# Designing a minibinder against OHCU decarboxylase

The target is 2-oxo-4-hydroxy-4-carboxy-5-ureidoimidazoline (OHCU) decarboxylase from Gammaproteobacteria, an enzyme of uric acid breakdown. The site spans several helices, which present both nonpolar and charged side chains, and neighboring loops with exposed backbone.

Target sequence: MTLNELNALTPSQAYQYFEQACAAKNWVSQMVEARPYYSLARIETQAKLAWKACNNDDILEAFTAHPMIGDVDSLRAKFANTKAIASGEQSGTAQASEETLLALKKANEDYLKKHGFIFIICATGLSADTMLNALLARLPNSTDEEITIAAGEQLKITLLRLNKALTEEEKSE

The binder has 72 residues and three helices.

Starting sequence: GNYAENRYRAIEAYIIGQQLYGFMVPPSDEFDLFMLERLFRALEENPDLSHEELQDLYEKFIREYQEYKRNQ

Predicted structure:
Amino acid sequence: MTLNELNALTPSQAYQYFEQACAAKNWVSQMVEARPYYSLARIETQAKLAWKACNNDDILEAFTAHPMIGDVDSLRAKFANTKAIASGEQSGTAQASEETLLALKKANEDYLKKHGFIFIICATGLSADTMLNALLARLPNSTDEEITIAAGEQLKITLLRLNKALTEEEKSE
Amino acid sequence: GNYAENRYRAIEAYIIGQQLYGFMVPPSDEFDLFMLERLFRALEENPDLSHEELQDLYEKFIREYQEYKRNQ
């Protein structure tokens, strides 16, 4: 989407556009109200300002839009049933290679049970091992500390999503 | 590599990609299969793909899925 297209959206359409980057209604409303935007840098500045204005309820609302990490058993079942992938393959034990993914699922379940929201990390360029280690390192933290850390990770994800939603020409301005 | 390694890496890349780009498409069995098949085939063609390259492919494939759905 170009900046001109974004600025020309109806308020309802702009709401849907920004909601895809962050689900917190207060944040989304602030982004819509701050139109027009004339650069990616202005969008990023406003995204940071709007996020700083969010309270803990807004932050927790943003976390609800993220998929739960580590539903490995469902993905493995879907993978095994794909004709293009399953043809000619024995059900080999990949347990050593999949041990990290299973541990990640369990650690995500433990994190959710402890804190009441899913584990949030900006996973750019990460492996499952790195993500698991980060989760296990954060799991002992207090819930208040985790809200603060996860809010920082959510902002990174929000900025990444906003950047990806614009054309390359808009990013050079 | 082999089937088991490519399966692991395709699932890993899916999980990572969903963290970054999952907002672009509502979850569904059709979407999951579309992405897993393409990630697995990419790894069969080039087993040396990096985590960053798989992340870029994930974004490409999710945009291809969106176009596929628009043409239905």

All structures and all gains or losses in binding described here come from computation, and none has been checked by experiment. Each mutant is made from and compared with the reference, the best design so far, which at first is the starting sequence.

## 1. A10->E/L20->M

This pair of swaps is predicted to be very harmful. In the reference, binder A10 rests against target F79 and binder L20 against target L160. A charged glutamate may be unwelcome beside the aromatic ring, but the mutant cannot be placed reliably on the target, so the cause stays uncertain.

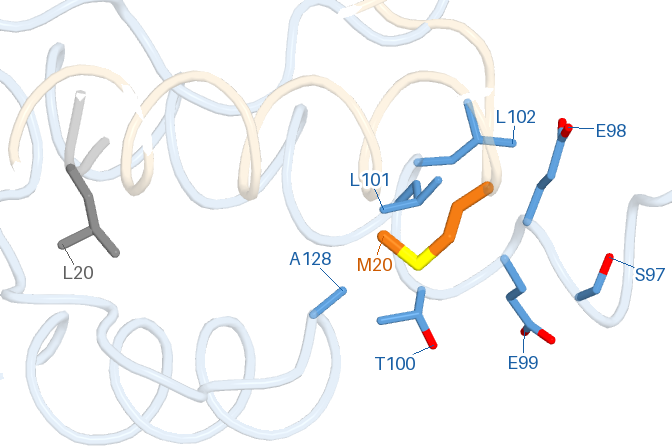
L20->M, with the mutant laid onto the reference pose, showing the old side chain in gray, the new in orange, and target residues including S97, L101 and A128 in blue. Only one of the repeated predictions is pictured each time, with dashes for its possible hydrogen bonds; a bond that most other predictions lack is treated as absent in the text.

## 2. I11->A/E59->Q

Computed binding goes down. Binder I11 lies among target L75, R76, F79 and L101, and the shorter alanine no longer reaches R76. Binder Q59 gives up the salt bridge to target K164, although binder D56 picks one up. A less well filled nonpolar patch is a plausible cause, but neither swap is tested alone.

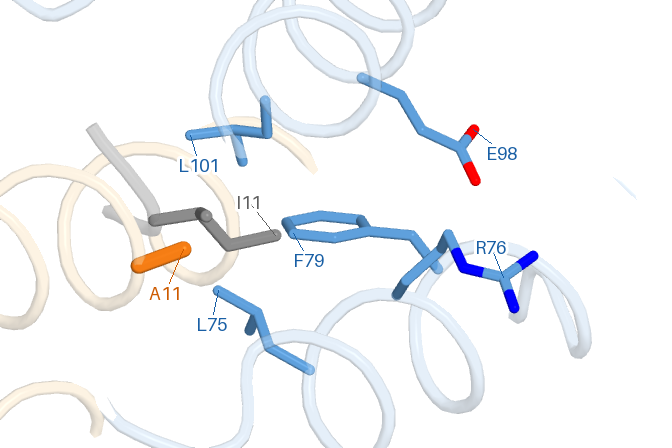
I11->A among target L75, R76, F79 and L101.

## 3. Y3->W/I16->Y/F23->Q

This mutant is expected to be a weaker binder. Binder W3 trades target E89 for A84 and I85, while binder Y16 keeps target M131 but loses A123. Binder Q23 leaves target Q20, meets A65 and hydrogen-bonds to R161. Tyrosine may fit poorly where the compact I16 sits, though the three effects cannot be separated.

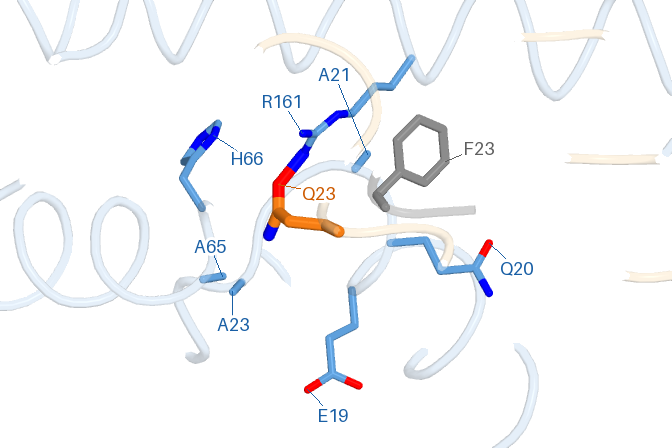
F23->Q near target Q20, A65 and R161.

## 4. E12->L/I15->E/E37->W

Predicted affinity falls. Binder L12 lacks the glutamate's hydrogen bond to the backbone of target A128. Binder E15 exchanges nonpolar contact with target I69 for hydrogen bonds to the G70 and D71 backbone, and binder W37 reaches target T82 and I85. These additions may not repay the lost bond and the cost of drawing a charge out of water.

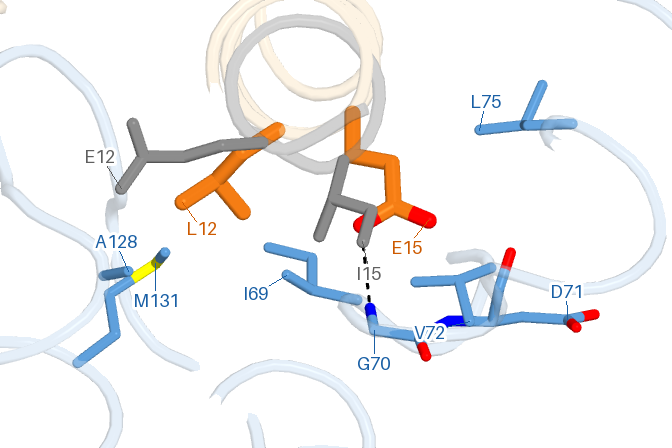
I15->E and E12->L with target I69, G70, D71, A128 and M131.

## 5. R7->L/Y14->I/F23->Y

Together, these swaps are predicted to strengthen binding. Binder R7, on helix 1, holds its positive charge close to target R76, whereas leucine lies against both R76 and F79. Binder I14 only grazes target L75, and binder Y23 keeps the ring contacts with target Q20 and R161. Relief of charge repulsion is a reasonable explanation, although it is not isolated. Mutant 5 becomes the reference.

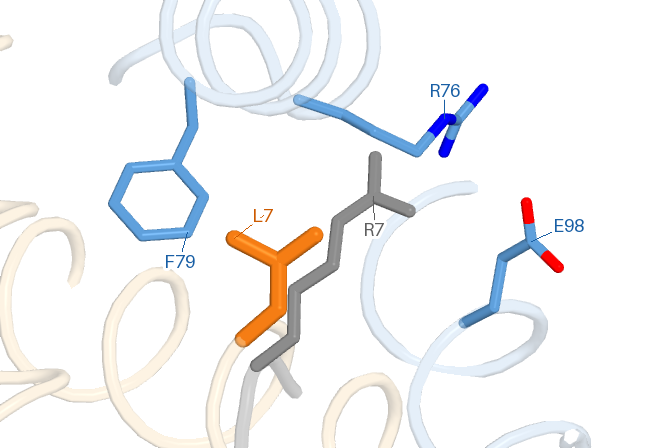
R7->L beside target R76, F79 and E98.

## 6. L20->H/L36->F

Computed binding drops sharply. In this reference, binder L20 nestles against target C122 and A123. Histidine stays there and adds hydrogen bonds to the target backbone at I121 and A123. Binder F36 keeps target F79 but trades L75 for K83. One inference is that a polar ring suits the loop less well than leucine, even when it finds hydrogen-bond partners.

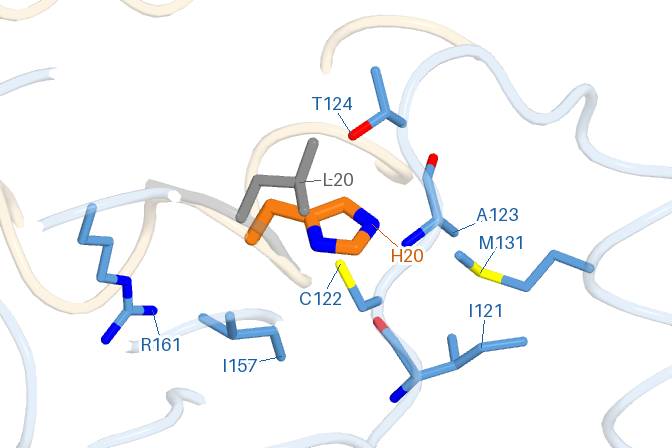
L20->H against target I121, C122, A123 and R161.

## 7. L20->G/Y21->F/D29->Q

The combination is predicted to be harmful. Without a side chain, binder G20 only skims the target loop, though binder F21 settles against target T124 and L160. On helix 2, binder Q29 loses the salt bridge to target K78. Either the vacated leucine space or the missing charge could account for the decline.

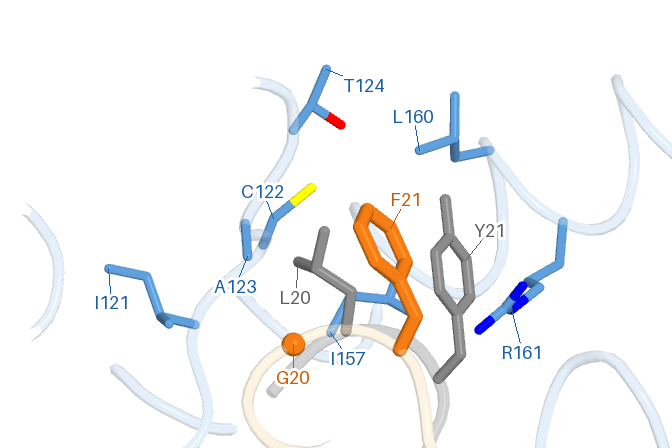
L20->G and Y21->F near target A123, T124, L160 and R161, with the old binder laid onto the new pose.

## 8. E5->V/D29->P/D32->N

These swaps are predicted to weaken binding. Binder position 5 is at the fringe of the interface before and after. Binder D29 and D32 both pair with target K78, and neither replacement can form a salt bridge, although N32 still touches target L75. The lysine probably needs acidic partners, and proline may also disturb helix 2.

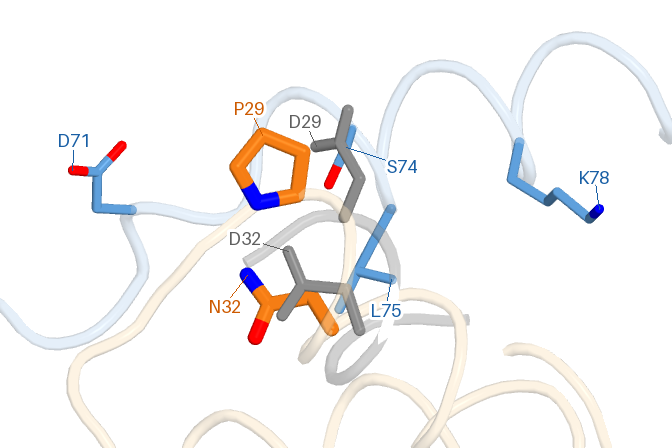
D32->N and D29->P near target L75 and K78.

## 9. Y23->Q/Q55->H

Predicted affinity rises. In the binder loop, Q23 gives up contact with target Q20, meets A65, and hydrogen-bonds to target R161 and the E19 backbone. On helix 3, binder H55 preserves the bond to the backbone of target G125, now leaning on G125 instead of T124. Elsewhere, binder L20 reaches target T124 and binder D56 pairs with target K164.

Glutamine at position 23 also appears in mutant 3, with different companions and the opposite result, so the credit belongs to the pair. Mutant 9 is the new reference.

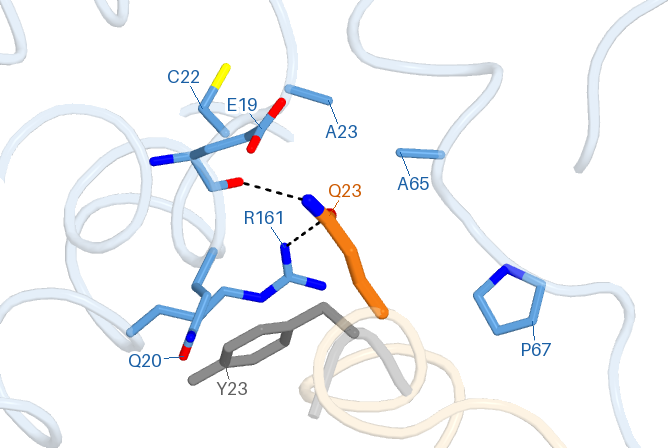
Y23->Q with target E19, Q20, A65 and R161.

## 10. L7->F/L36->F

The two phenylalanines are predicted to be harmless, with no clear gain. Binder position 7 shifts from target F79 to R76 and I85, while binder F36 retains target F79 and loses L75. The larger side chains seem to redistribute contact without improving it, and mutant 9 remains the reference.

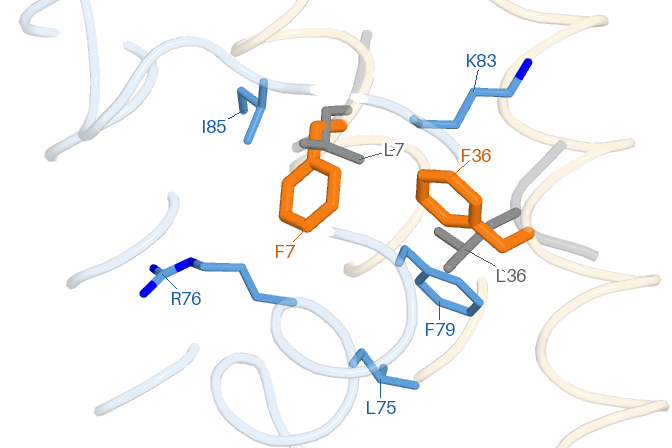
L7->F and L36->F around target L75, R76, F79 and I85.

## 11. Y21->K/F40->T/R63->T

This mutant is expected to be a much weaker binder. Binder Y21 lies across target L160, R161 and K164, whereas lysine makes only a backbone hydrogen bond to R161. Binder T40 still meets target F79, and binder position 63 loses only glancing contacts. Replacing a ring with a positive charge beside a basic helix is the likeliest problem. Binder I16 and L20 also lose some of their hold on the target loop.

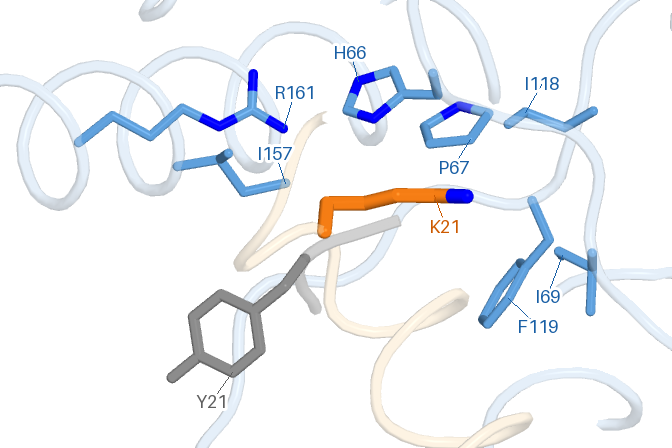
Y21->K near target I69, F119, I157 and R161, with the old binder laid onto the new pose.

## 12. I15->M/D32->E

Computed binding is essentially unchanged. Binder M15 keeps target I69, leaves G70 and extends to V72, L101 and L104. Binder E32 preserves the salt bridge to target K78. Both swaps conserve the original chemistry, and methionine's wider reach may be offset by the cost of ordering a flexible chain. Neither is carried forward.

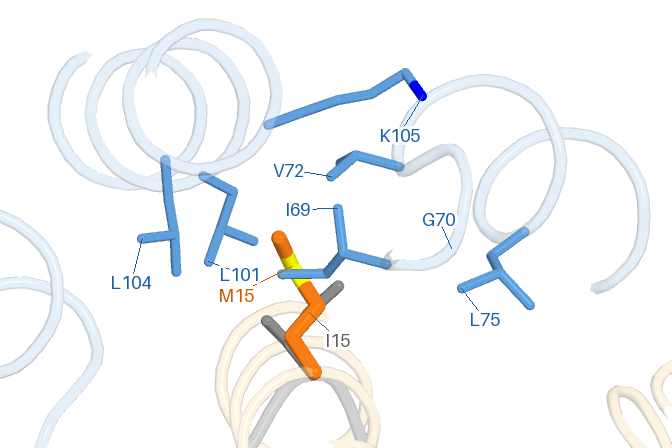
I15->M among target I69, V72, L101 and L104.

## 13. I11->W/L33->N

Here predicted affinity falls. Binder W11 keeps target L75, R76 and L101 but exchanges V72 for F79. Binder N33 replaces leucine's contacts with target K78 and T82 by a hydrogen bond to K78, and binder D29 loses its salt bridge to that lysine. Excess bulk at position 11, disrupted charge pairing, or both may be responsible.

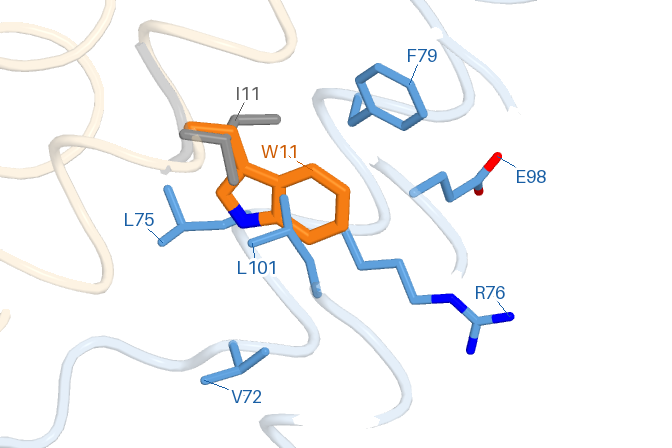
I11->W among target V72, L75, R76, F79 and L101.

## 14. D29->Y/D56->L

The pair is predicted to weaken binding greatly. Binder Y29 still touches target K78 but cannot balance its charge, and binder L56 loses target K164 altogether. Binder E59 takes over the K164 salt bridge, apparently without making up the loss. The result again suggests that these lysines favor acidic neighbors.

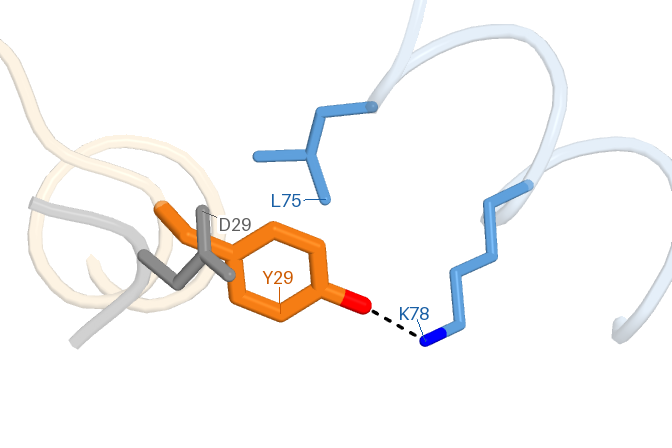
D29->Y beside target L75 and K78.

## 15. I16->H/L20->Y/G22->Y

Predicted affinity falls steeply. Binder Y20 abandons leucine's place on target C122, A123 and T124 for I157 and L160, losing its backbone hydrogen bond to target R161. Binder H16 keeps target M131 and bonds to the A123 and L126 backbone, while binder Y22 reaches target A65 and H66. As in mutant 6, new polar contacts seem a poor substitute for a close aliphatic fit against this loop.

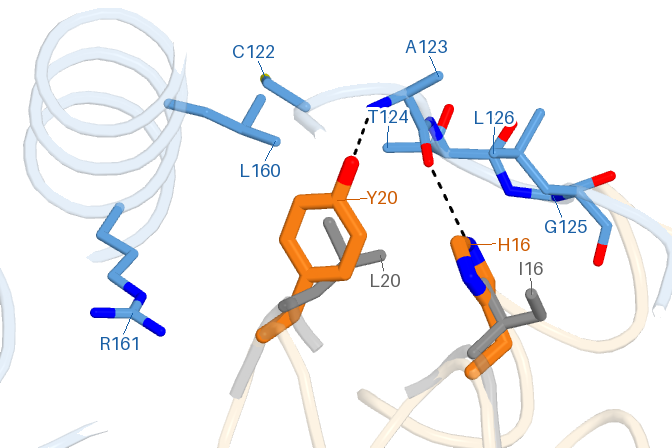
L20->Y and I16->H with target C122 through L126, L160 and R161.

## 16. Q18->F/H55->F

These swaps are predicted to be strongly harmful. Binder Q18 and H55 hydrogen-bond to the target backbone at G70 and G125, respectively, which a phenylalanine side chain cannot do. Binder F18 moves from target I69 to P67, and binder F55 scarcely meets G125. Leaving loop backbone without polar partners probably explains the loss, though each swap's share is unknown.

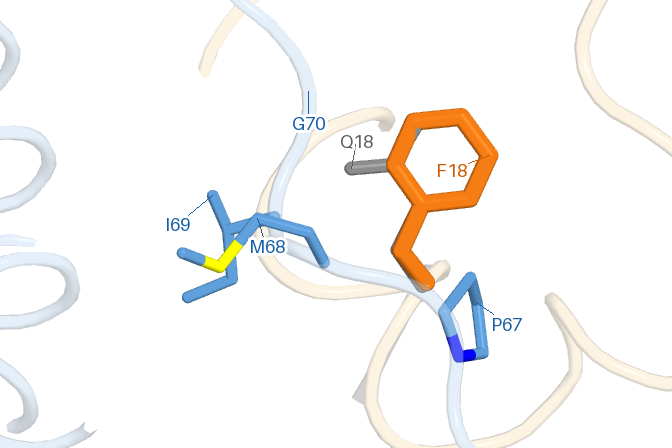
Q18->F beside target P67, M68, I69 and G70.

## 17. Q23->G/L36->F

Computed binding goes up. Binder G23 loses the glutamine's hydrogen bonds, but its neighbors engage: the backbone of binder G22 bonds to target R161, binder M24 meets target Q20, and binder Q19 rests on target I121. Binder F36 keeps target F79 and loses L75. Glycine may let the binder loop settle more favorably. L36->F brings no evident gain in mutants 6 and 10, but it is never tested alone and could contribute here. Both swaps are kept.

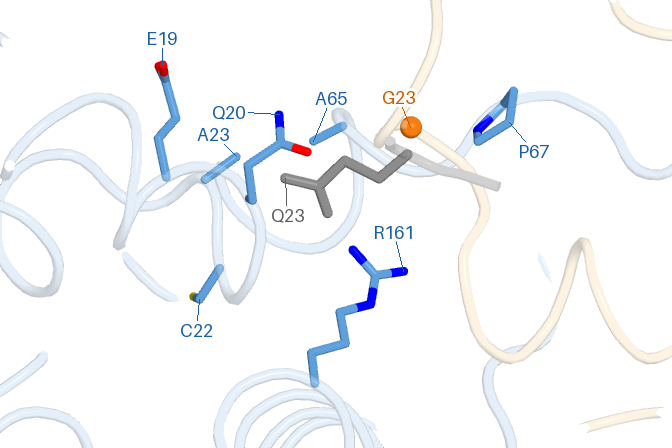
Q23->G near target E19, Q20, A65, P67 and R161.

## The resulting design

Mutant 17 is the best design overall. It carries R7->L/Y14->I/F23->G/L36->F/Q55->H relative to the start and is expected to be a much stronger binder, with a confidently modelled interface.

Final sequence: GNYAENLYRAIEAIIIGQQLYGGMVPPSDEFDLFMFERLFRALEENPDLSHEELHDLYEKFIREYQEYKRNQ

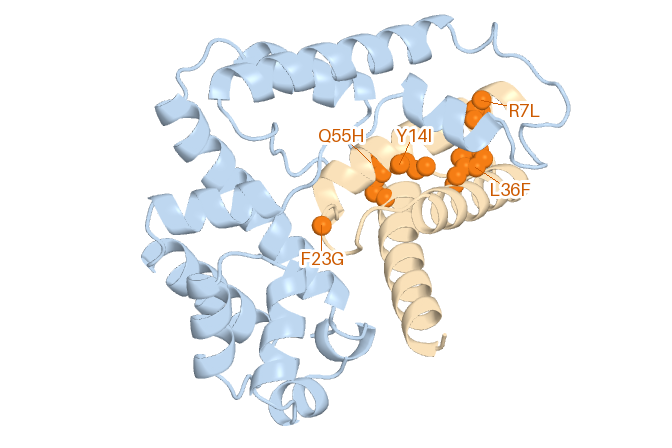
The whole final complex, with the target in pale blue, the binder in pale orange and the side chains that differ from the start as orange spheres.

## What this target wants from a binder

Because the swaps come in groups, preferences at single positions are inferences. Helix 1 carries most of the interface, and the predictions favor medium-sized aliphatic side chains along it. Binder I11 and I15 cover the target patch formed by I69, V72, L75 and L101, with methionine tolerated at 15. Binder I16 and L20 fit against the target loop around A123, and every mutant that replaces either has lower predicted affinity. Binder position 7 favors an uncharged, nonpolar residue, and position 21 a ring against target L160 and R161.

Around this core, the predictions favor polar side chains that reach the target backbone: binder E12 to target A128, Q18 to G70, Q19 to F119 and I121, and H55 to G125. They also favor acids at binder 29 and 32 for target K78, and at binder 56 and 59 near target K164. Glycine suits the binder loop at 23, while leucine or phenylalanine at binder 36 covers target F79.

The changes to avoid, by these predictions, are positive charge near target R76 or R161, acids in the nonpolar face of helix 1, much smaller or bulkier residues at binder 11 and 20, and nonpolar replacements for the side chains that bond to the target's backbone or pair with its lysines.